# Reading a minibinder's interface with a DUF5615 protein

The target is a bacterial DUF5615 domain-containing protein: MGLEAPLFIRLYLDEDVHKRVASALRLRHFDVISAHEVGRWGFSDEEQLTYAATEGRALFTYNTPDYLRVHLDWLQRGKEHYGIIVSDQLPIGETVRRLLNLLNRVTADEMRNEIRWLQAFK

The starting design is a 64-residue minibinder: MSDSEEALEIIDEIEEIVKDMEGTVPEKAVRVLRRALRRGADPREALEKAKNGLRVARALKARQ

Backbone model:
Amino acid sequence: MGLEAPLFIRLYLDEDVHKRVASALRLRHFDVISAHEVGRWGFSDEEQLTYAATEGRALFTYNTPDYLRVHLDWLQRGKEHYGIIVSDQLPIGETVRRLLNLLNRVTADEMRNEIRWLQAFK
Amino acid sequence: MSDSEEALEIIDEIEEIVKDMEGTVPEKAVRVLRRALRRGADPREALEKAKNGLRVARALKARQ
Repeated sequence: MGLEAPLFIRLYLDEDVHKRVASALRLRHFDVISAHEVGRWGFSDEEQLTYAATEGRALFTYNTPDYLRVHLDWLQRGKEHYGIIVSDQLPIGETVRRLLNLLNRVTADEMRNEIRWLQAFK
Repeated sequence: MSDSEEALEIIDEIEEIVKDMEGTVPEKAVRVLRRALRRGADPREALEKAKNGLRVARALKARQ
């Protein structure tokens, strides 16, 4: 058990998530960026997860089927990431509320190489 | 004071703040950081993480 990783999840929001989710979470002092804020439009799901992994960030997306497929492919290939959080489409406010619940209860270490459903944090 | 000693003081402060916040990341951090220090983790890294945990613990407390 090393201490190289942060204790709190650092988050990257996929293109299908409104950038206001990122700004709302930053007001609560979480380290969150969105694909829109860093100009990453039109990339494949694997490219988005690769970017998140390179940046040491868990990825949040509404695109559950595609990222579950990418996650399972990466497990078979021995490729690592900092976590994937998936959800059905929700209003911005509910998305923020559930993400805050998750971010306050799941450590970065607990999230590594995991896929989690946001509905567990309602 | 050494980084290890300073980290332990901050961990104690976190523990007091989060005694009624079971299951939160700062509450989990108390056990993780203490165990890491006992096992010889880098005290500077432990101190940095303890300071970050304290900041969040205080923010969580303020919202109650």

The site combines hydrophobic target loop residues (L3, L7, F8 and F30) with the target's R28, H29 and a stretch between L100 and E110. The binder meets it mainly through helices 2 and 3.

Nothing here is measured: every structure and outcome is a prediction. Each variant is built from, and compared with, the best design so far, called the template. Mutations always belong to the binder.

## T24Y and L60T

The binder's loop residue T24 grazes target N104 and R105, while L60 in helix 3 rests against target N104. Would you expect T24Y with L60T to destabilise the complex?

Yes, it is predicted to be far less stable, and the template stays. No reliable bound arrangement emerges. Tyrosine may crowd the loop, or threonine may lose leucine's packing, but the effects cannot be separated.

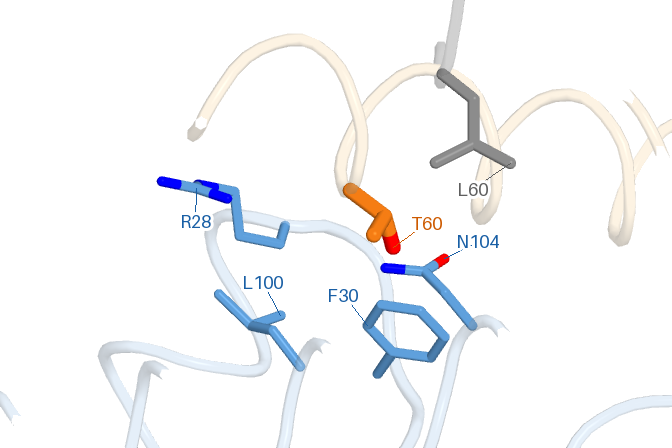
L60T, with the variant overlaid on the template's pose, shows the old side chain in gray, the new in orange, and target R28, F30, L100 and N104 in blue. Each close-up shows one of several predicted models, with close polar atoms joined by dashes; the discussion ignores those that don't recur across predictions.

## L33N

In binder helix 2, L33 lies against target L3 and L7. Is L33N affinity-enhancing, affinity-reducing or neutral?

Affinity-reducing, by prediction, so leucine stays. The variant's placement is uncertain, but a polar amide is probably a poor partner for the target's leucines.

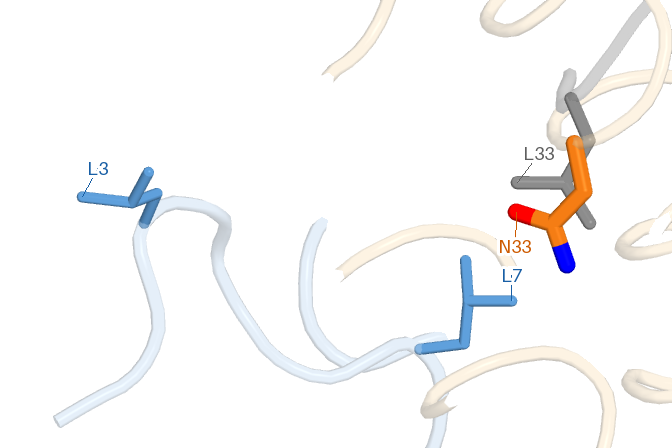
L33N is shown with target L3 and L7.

## R55L

R55, in binder helix 3, only brushes target H29. With R55L, is binding tightened or loosened?

Greatly tightened, the prediction says, and this variant becomes the template. L55 settles against target H29. Elsewhere, binder N52 gains a hydrogen bond to that histidine's backbone, and binder V56 reaches target H29 and F30. Some packing is lost, between binder K28 and target T107 and E110, and between binder K49 and target L7. Leucine likely offers the histidine ring a better surface than flexible, charged arginine does, helping to seat the helix.

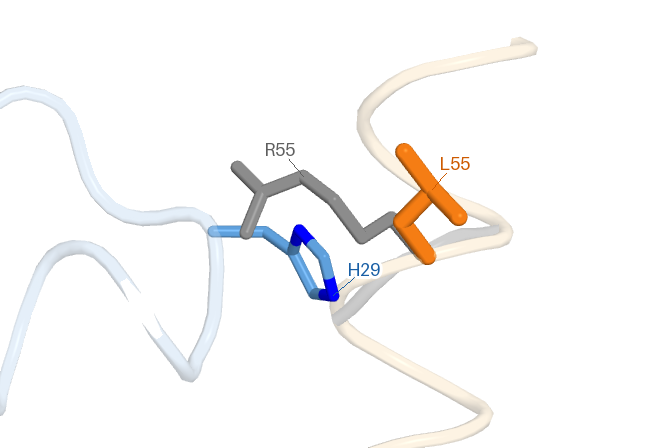
R55L is shown beside target H29, with the old binder overlaid on the new pose.

## A59D

One turn along, binder A59 touches target R28. Does A59D make the binder stick better?

Yes, predicted binding improves, and the mutation joins the template. D59 forms a hydrogen bond with target H29, and its negative charge may also suit the target's positive R28.

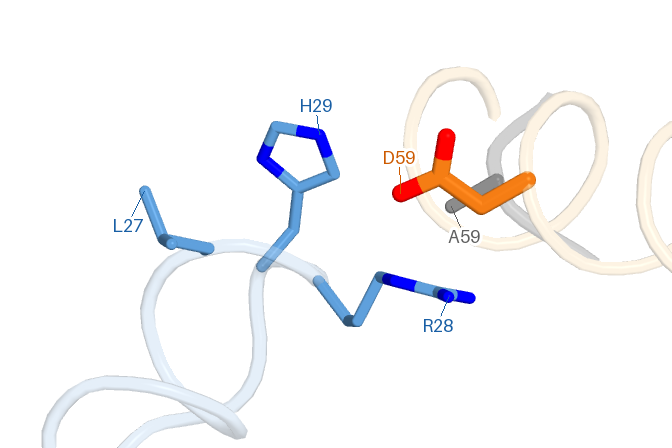
A59D is shown with target L27, R28 and H29.

## A41L and D59N

The binder's loop residue A41 contacts target L3, and its D59 hydrogen-bonds to target H29. Should A41L with D59N destabilise the complex?

Yes, the expected loss of stability is large, and neither is kept. L41 still meets target L3, though binder E45 no longer does, and N59 leans on target R28 instead of bonding to H29. Extra bulk at 41 or lost charge at 59 could be responsible.

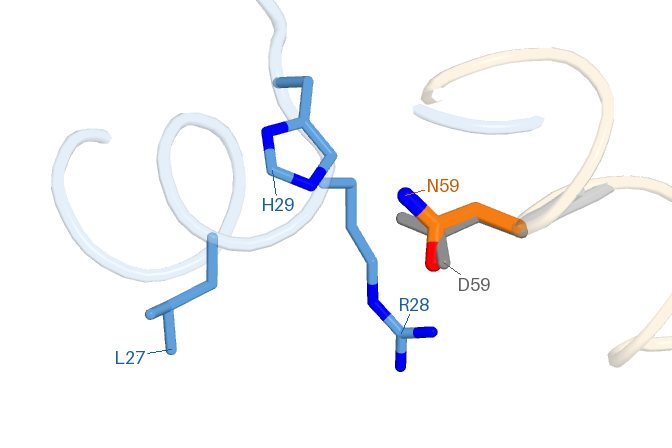
D59N, from the paired mutations, is shown with target L27, R28 and H29.

## D59N alone

Now only binder D59, the partner of target H29, changes. How would you categorise D59N: enhancing, reducing or neutral for affinity?

Strongly reducing, as computed, so aspartate stays. N59 retains the hydrogen bond, while binder E45 comes near the like-charged target E4. Since asparagine has nearly aspartate's shape, the missing negative charge is the likely cause. This mutation could by itself account for the previous result.

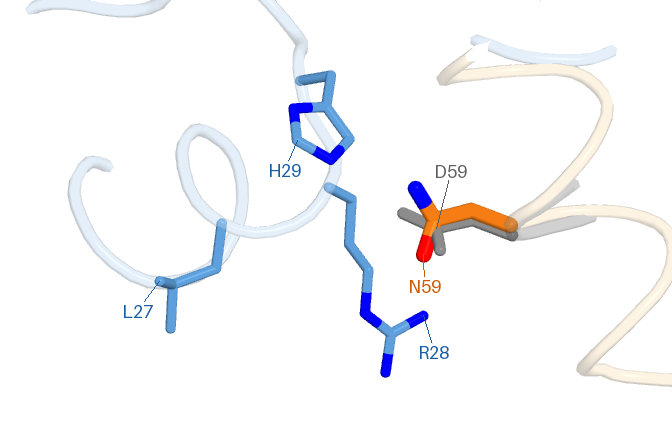
D59N alone is shown with target L27, R28 and H29.

## A29L and V56I

A29, in binder helix 2, scarcely reaches target L7, while V56 in helix 3 sits against target F8, H29 and F30. Do A29L and V56I together tighten or loosen binding?

They tighten it in the prediction, and both enter the template. L29 now lies against target L7 and F8, and I56 keeps valine's partners. Larger hydrophobic side chains plausibly fill the space around target F8 better, although neither mutation can claim the credit alone.

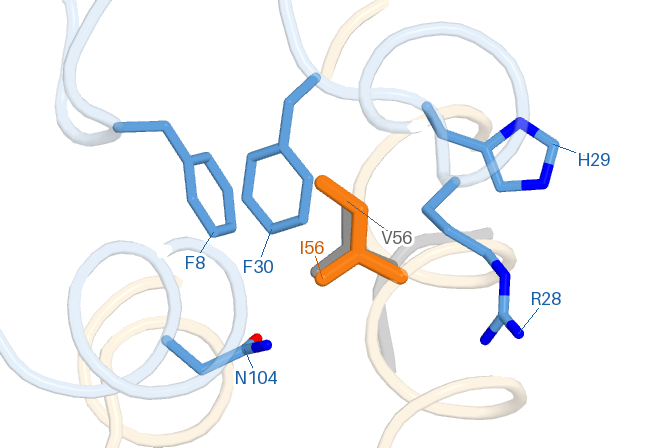
V56I is shown with target F8, R28, H29, F30 and N104.

## V25F

V25, in binder helix 2, nestles among target L7, F8 and N104 through T107, with a backbone-to-backbone hydrogen bond to N104. Would V25F help the binder stick?

No, predicted binding is far worse, and valine stays. The binder cannot be placed with confidence. An aromatic ring is probably too large for this niche and may push the bonded backbones apart.

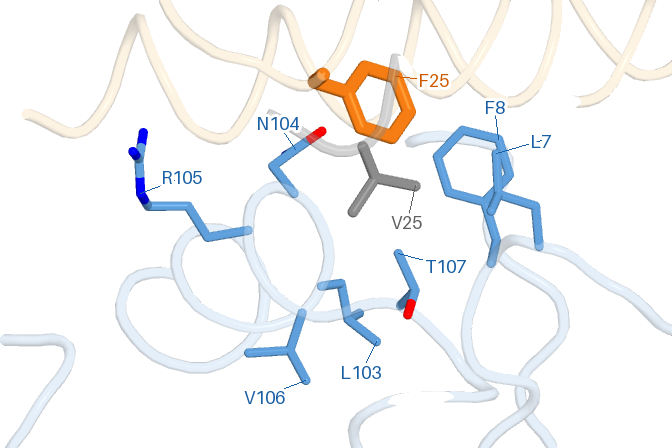
V25F is overlaid on the template's pose, among target L7, F8 and L103 through T107.

## D42L and I56L

The binder's loop residue D42 skims target L3, and its I56 fits against target F8, H29 and F30. Do you expect D42L with I56L to destabilise the complex?

Yes, severely in the prediction, so the template is unchanged. There is no dependable pose to inspect. Leucine branches differently from valine and isoleucine and may fit poorly at 56, but losing the loop's aspartate could also matter.

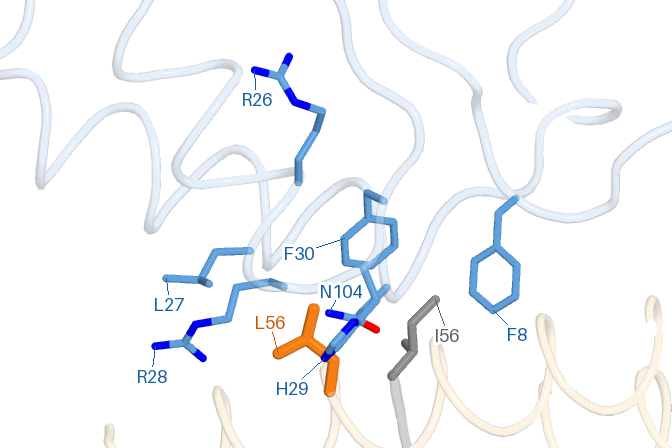
I56L is overlaid on the template's pose, with target residues including F8, H29 and F30.

## R63W

Near the end of binder helix 3, R63 touches target L100 and lies close to the like-charged target R28. Would you class R63W as raising affinity, lowering it or neither?

Neither: predicted affinity is about the same, and the template keeps arginine. W63 rests against target R28 and L100. Removing a repulsion while adding packing sounds helpful, so the contacts do not explain the lack of gain.

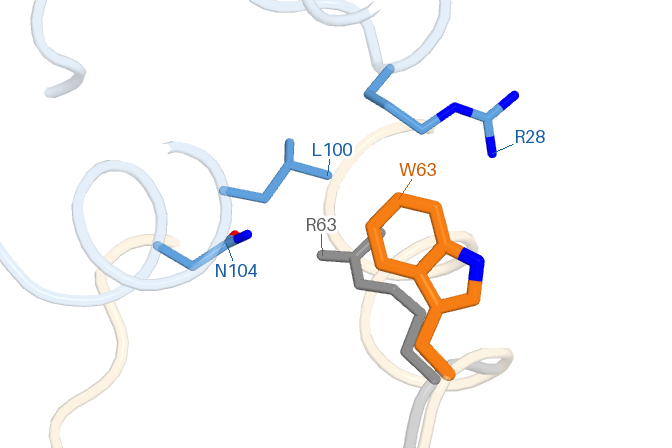
R63W is shown with target R28, L100 and N104.

## L55Q

Binder L55 lies against target H29. With L55Q, is binding tighter or looser?

Much looser, as modelled, and leucine is retained. Q55 makes no lasting contact with the target, and the binder shifts. Like arginine, polar glutamine seems to lack the nonpolar surface that suits this histidine.

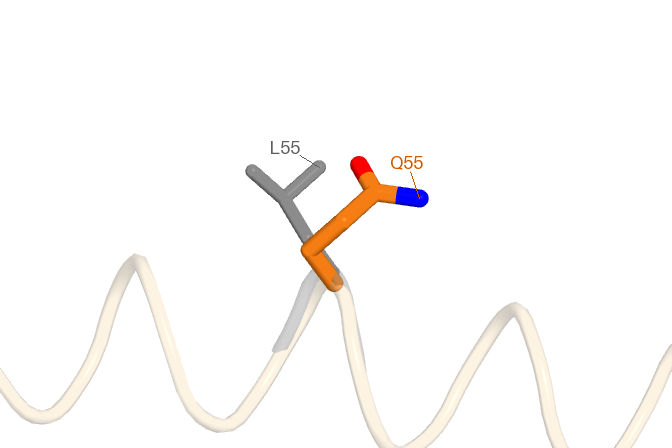
L55Q is shown with the old binder overlaid on the new pose and no target residue near enough to draw.

## V25S

Return to binder V25, tucked between target L7, F8 and N104 through T107. Does the smaller side chain of V25S make the binder stick better?

No, computed binding is far worse, and the template stands. No convincing pose is found. Serine probably leaves the niche underfilled and too polar. Together with phenylalanine's result, this suggests that both size and hydrophobicity matter.

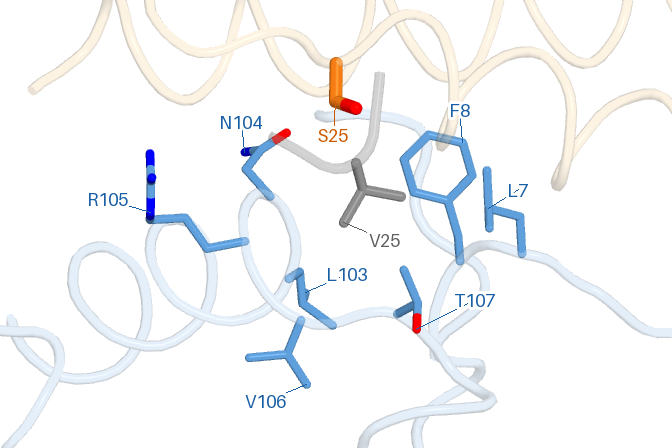
V25S is overlaid on the template's pose, among target L7, F8 and L103 through T107.

## L60K

Binder L60 rests on target N104. Is L60K likely to destabilise the complex?

Yes, a large destabilisation is predicted, so leucine stays. The bound arrangement becomes uncertain. Although its partner is polar, leucine may occupy a sheltered spot where a charge is costly. The earlier variant containing L60T fits that reading without proving it.

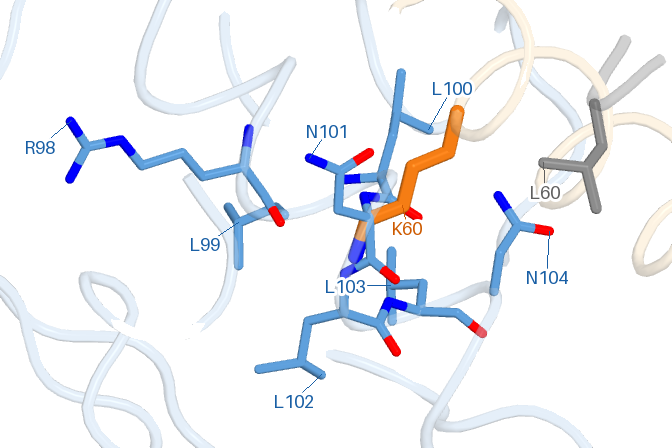
L60K is overlaid on the template's pose, beside target R98 through N104.

## N52L

N52, in binder helix 3, hydrogen-bonds to the backbone of target H29. Is N52L enhancing, reducing or neutral for affinity?

Reducing, in the prediction, and asparagine remains. L52 touches target H29, but its side chain cannot make the hydrogen bond, and binder I56 loses contact with that histidine. The polar bond likely helps position the helix in a way that packing does not replace.

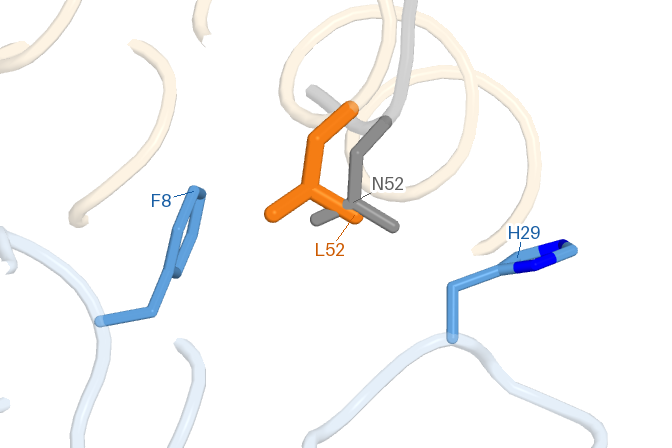
N52L is shown with target F8 and H29.

## K49Y and D59L

In the current template's helix 3, K49 contacts target L3, and D59 now lies against target R28. Do K49Y and D59L tighten or loosen binding?

They are predicted to loosen it greatly, and neither is adopted. Y49 reaches target L3 and L7, and L59 meets target R28 and H29. Losing the negative charge may outweigh this added packing, as D59N suggests, though the tyrosine's effect is not isolated.

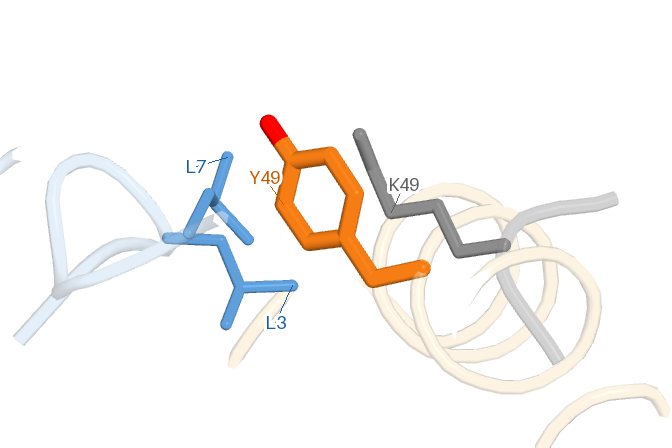
K49Y is shown with target L3 and L7.

## I56W and D59V

Binder I56 sits among target F8, H29 and F30, with binder D59 beside target R28. In your view, does I56W with D59V improve binding?

No, predicted binding is far worse, and the template is kept. The variant has no trustworthy placement. Tryptophan may overfill the space at 56, and valine removes the charge at 59; either or both could be at fault.

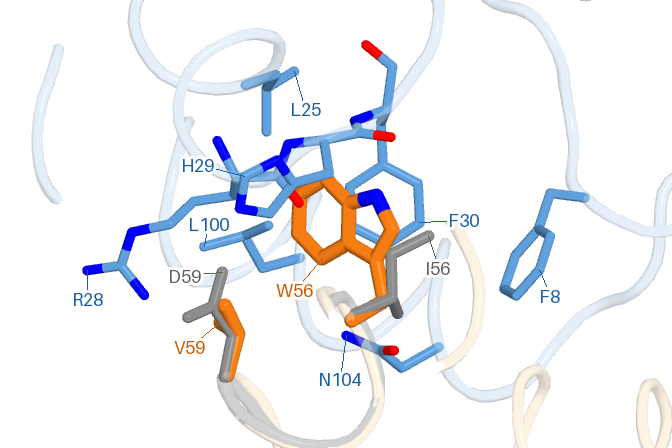
I56W and D59V are overlaid on the template's pose, with target residues including F8, R28, H29 and F30.

## What the target wants from a binder

The best design carries A29L, R55L, V56I and A59D. It has a confidently modelled interface and is predicted to bind far better than the start.

Its sequence is: MSDSEEALEIIDEIEEIVKDMEGTVPEKLVRVLRRALRRGADPREALEKAKNGLLIARDLKARQ

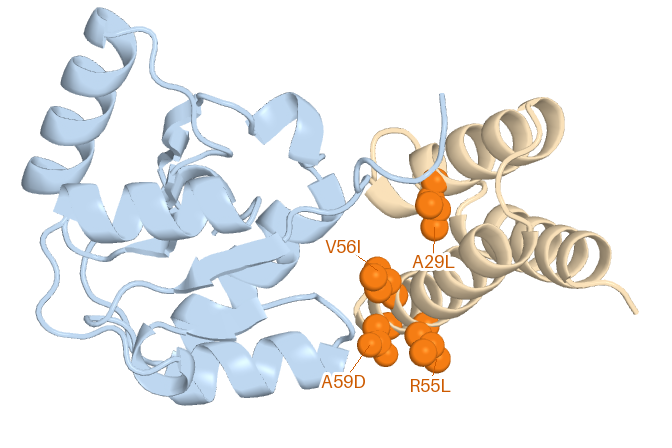
The final complex shows the target in pale blue and the binder in pale orange, with side chains that differ from the start as orange spheres.

On binder helix 2, the predictions favor a compact valine at 25, seated between the target's L7–F8 loop and its N104–T107 stretch. They also favor leucine over asparagine at 33, and leucine at 29, tested only alongside isoleucine at 56. Binder K28 adds a salt bridge to target E110, though its importance is untested.

On binder helix 3, they favor a mixture of chemistries: asparagine at 52 to bond with the backbone of target H29, leucine at 55 against that histidine, isoleucine at 56 against target F8, H29 and F30, negatively charged aspartate at 59 near target R28, and leucine at 60 against target N104. Position 63 accepts arginine or tryptophan.

The predictions argue against a bulky or polar replacement at binder position 25, polar or charged side chains at 55 and 60, and trading the hydrogen bond at 52 or the charge at 59 for hydrophobic contact. Leucine and tryptophan at 56 also call for caution, though each appears only with a second mutation.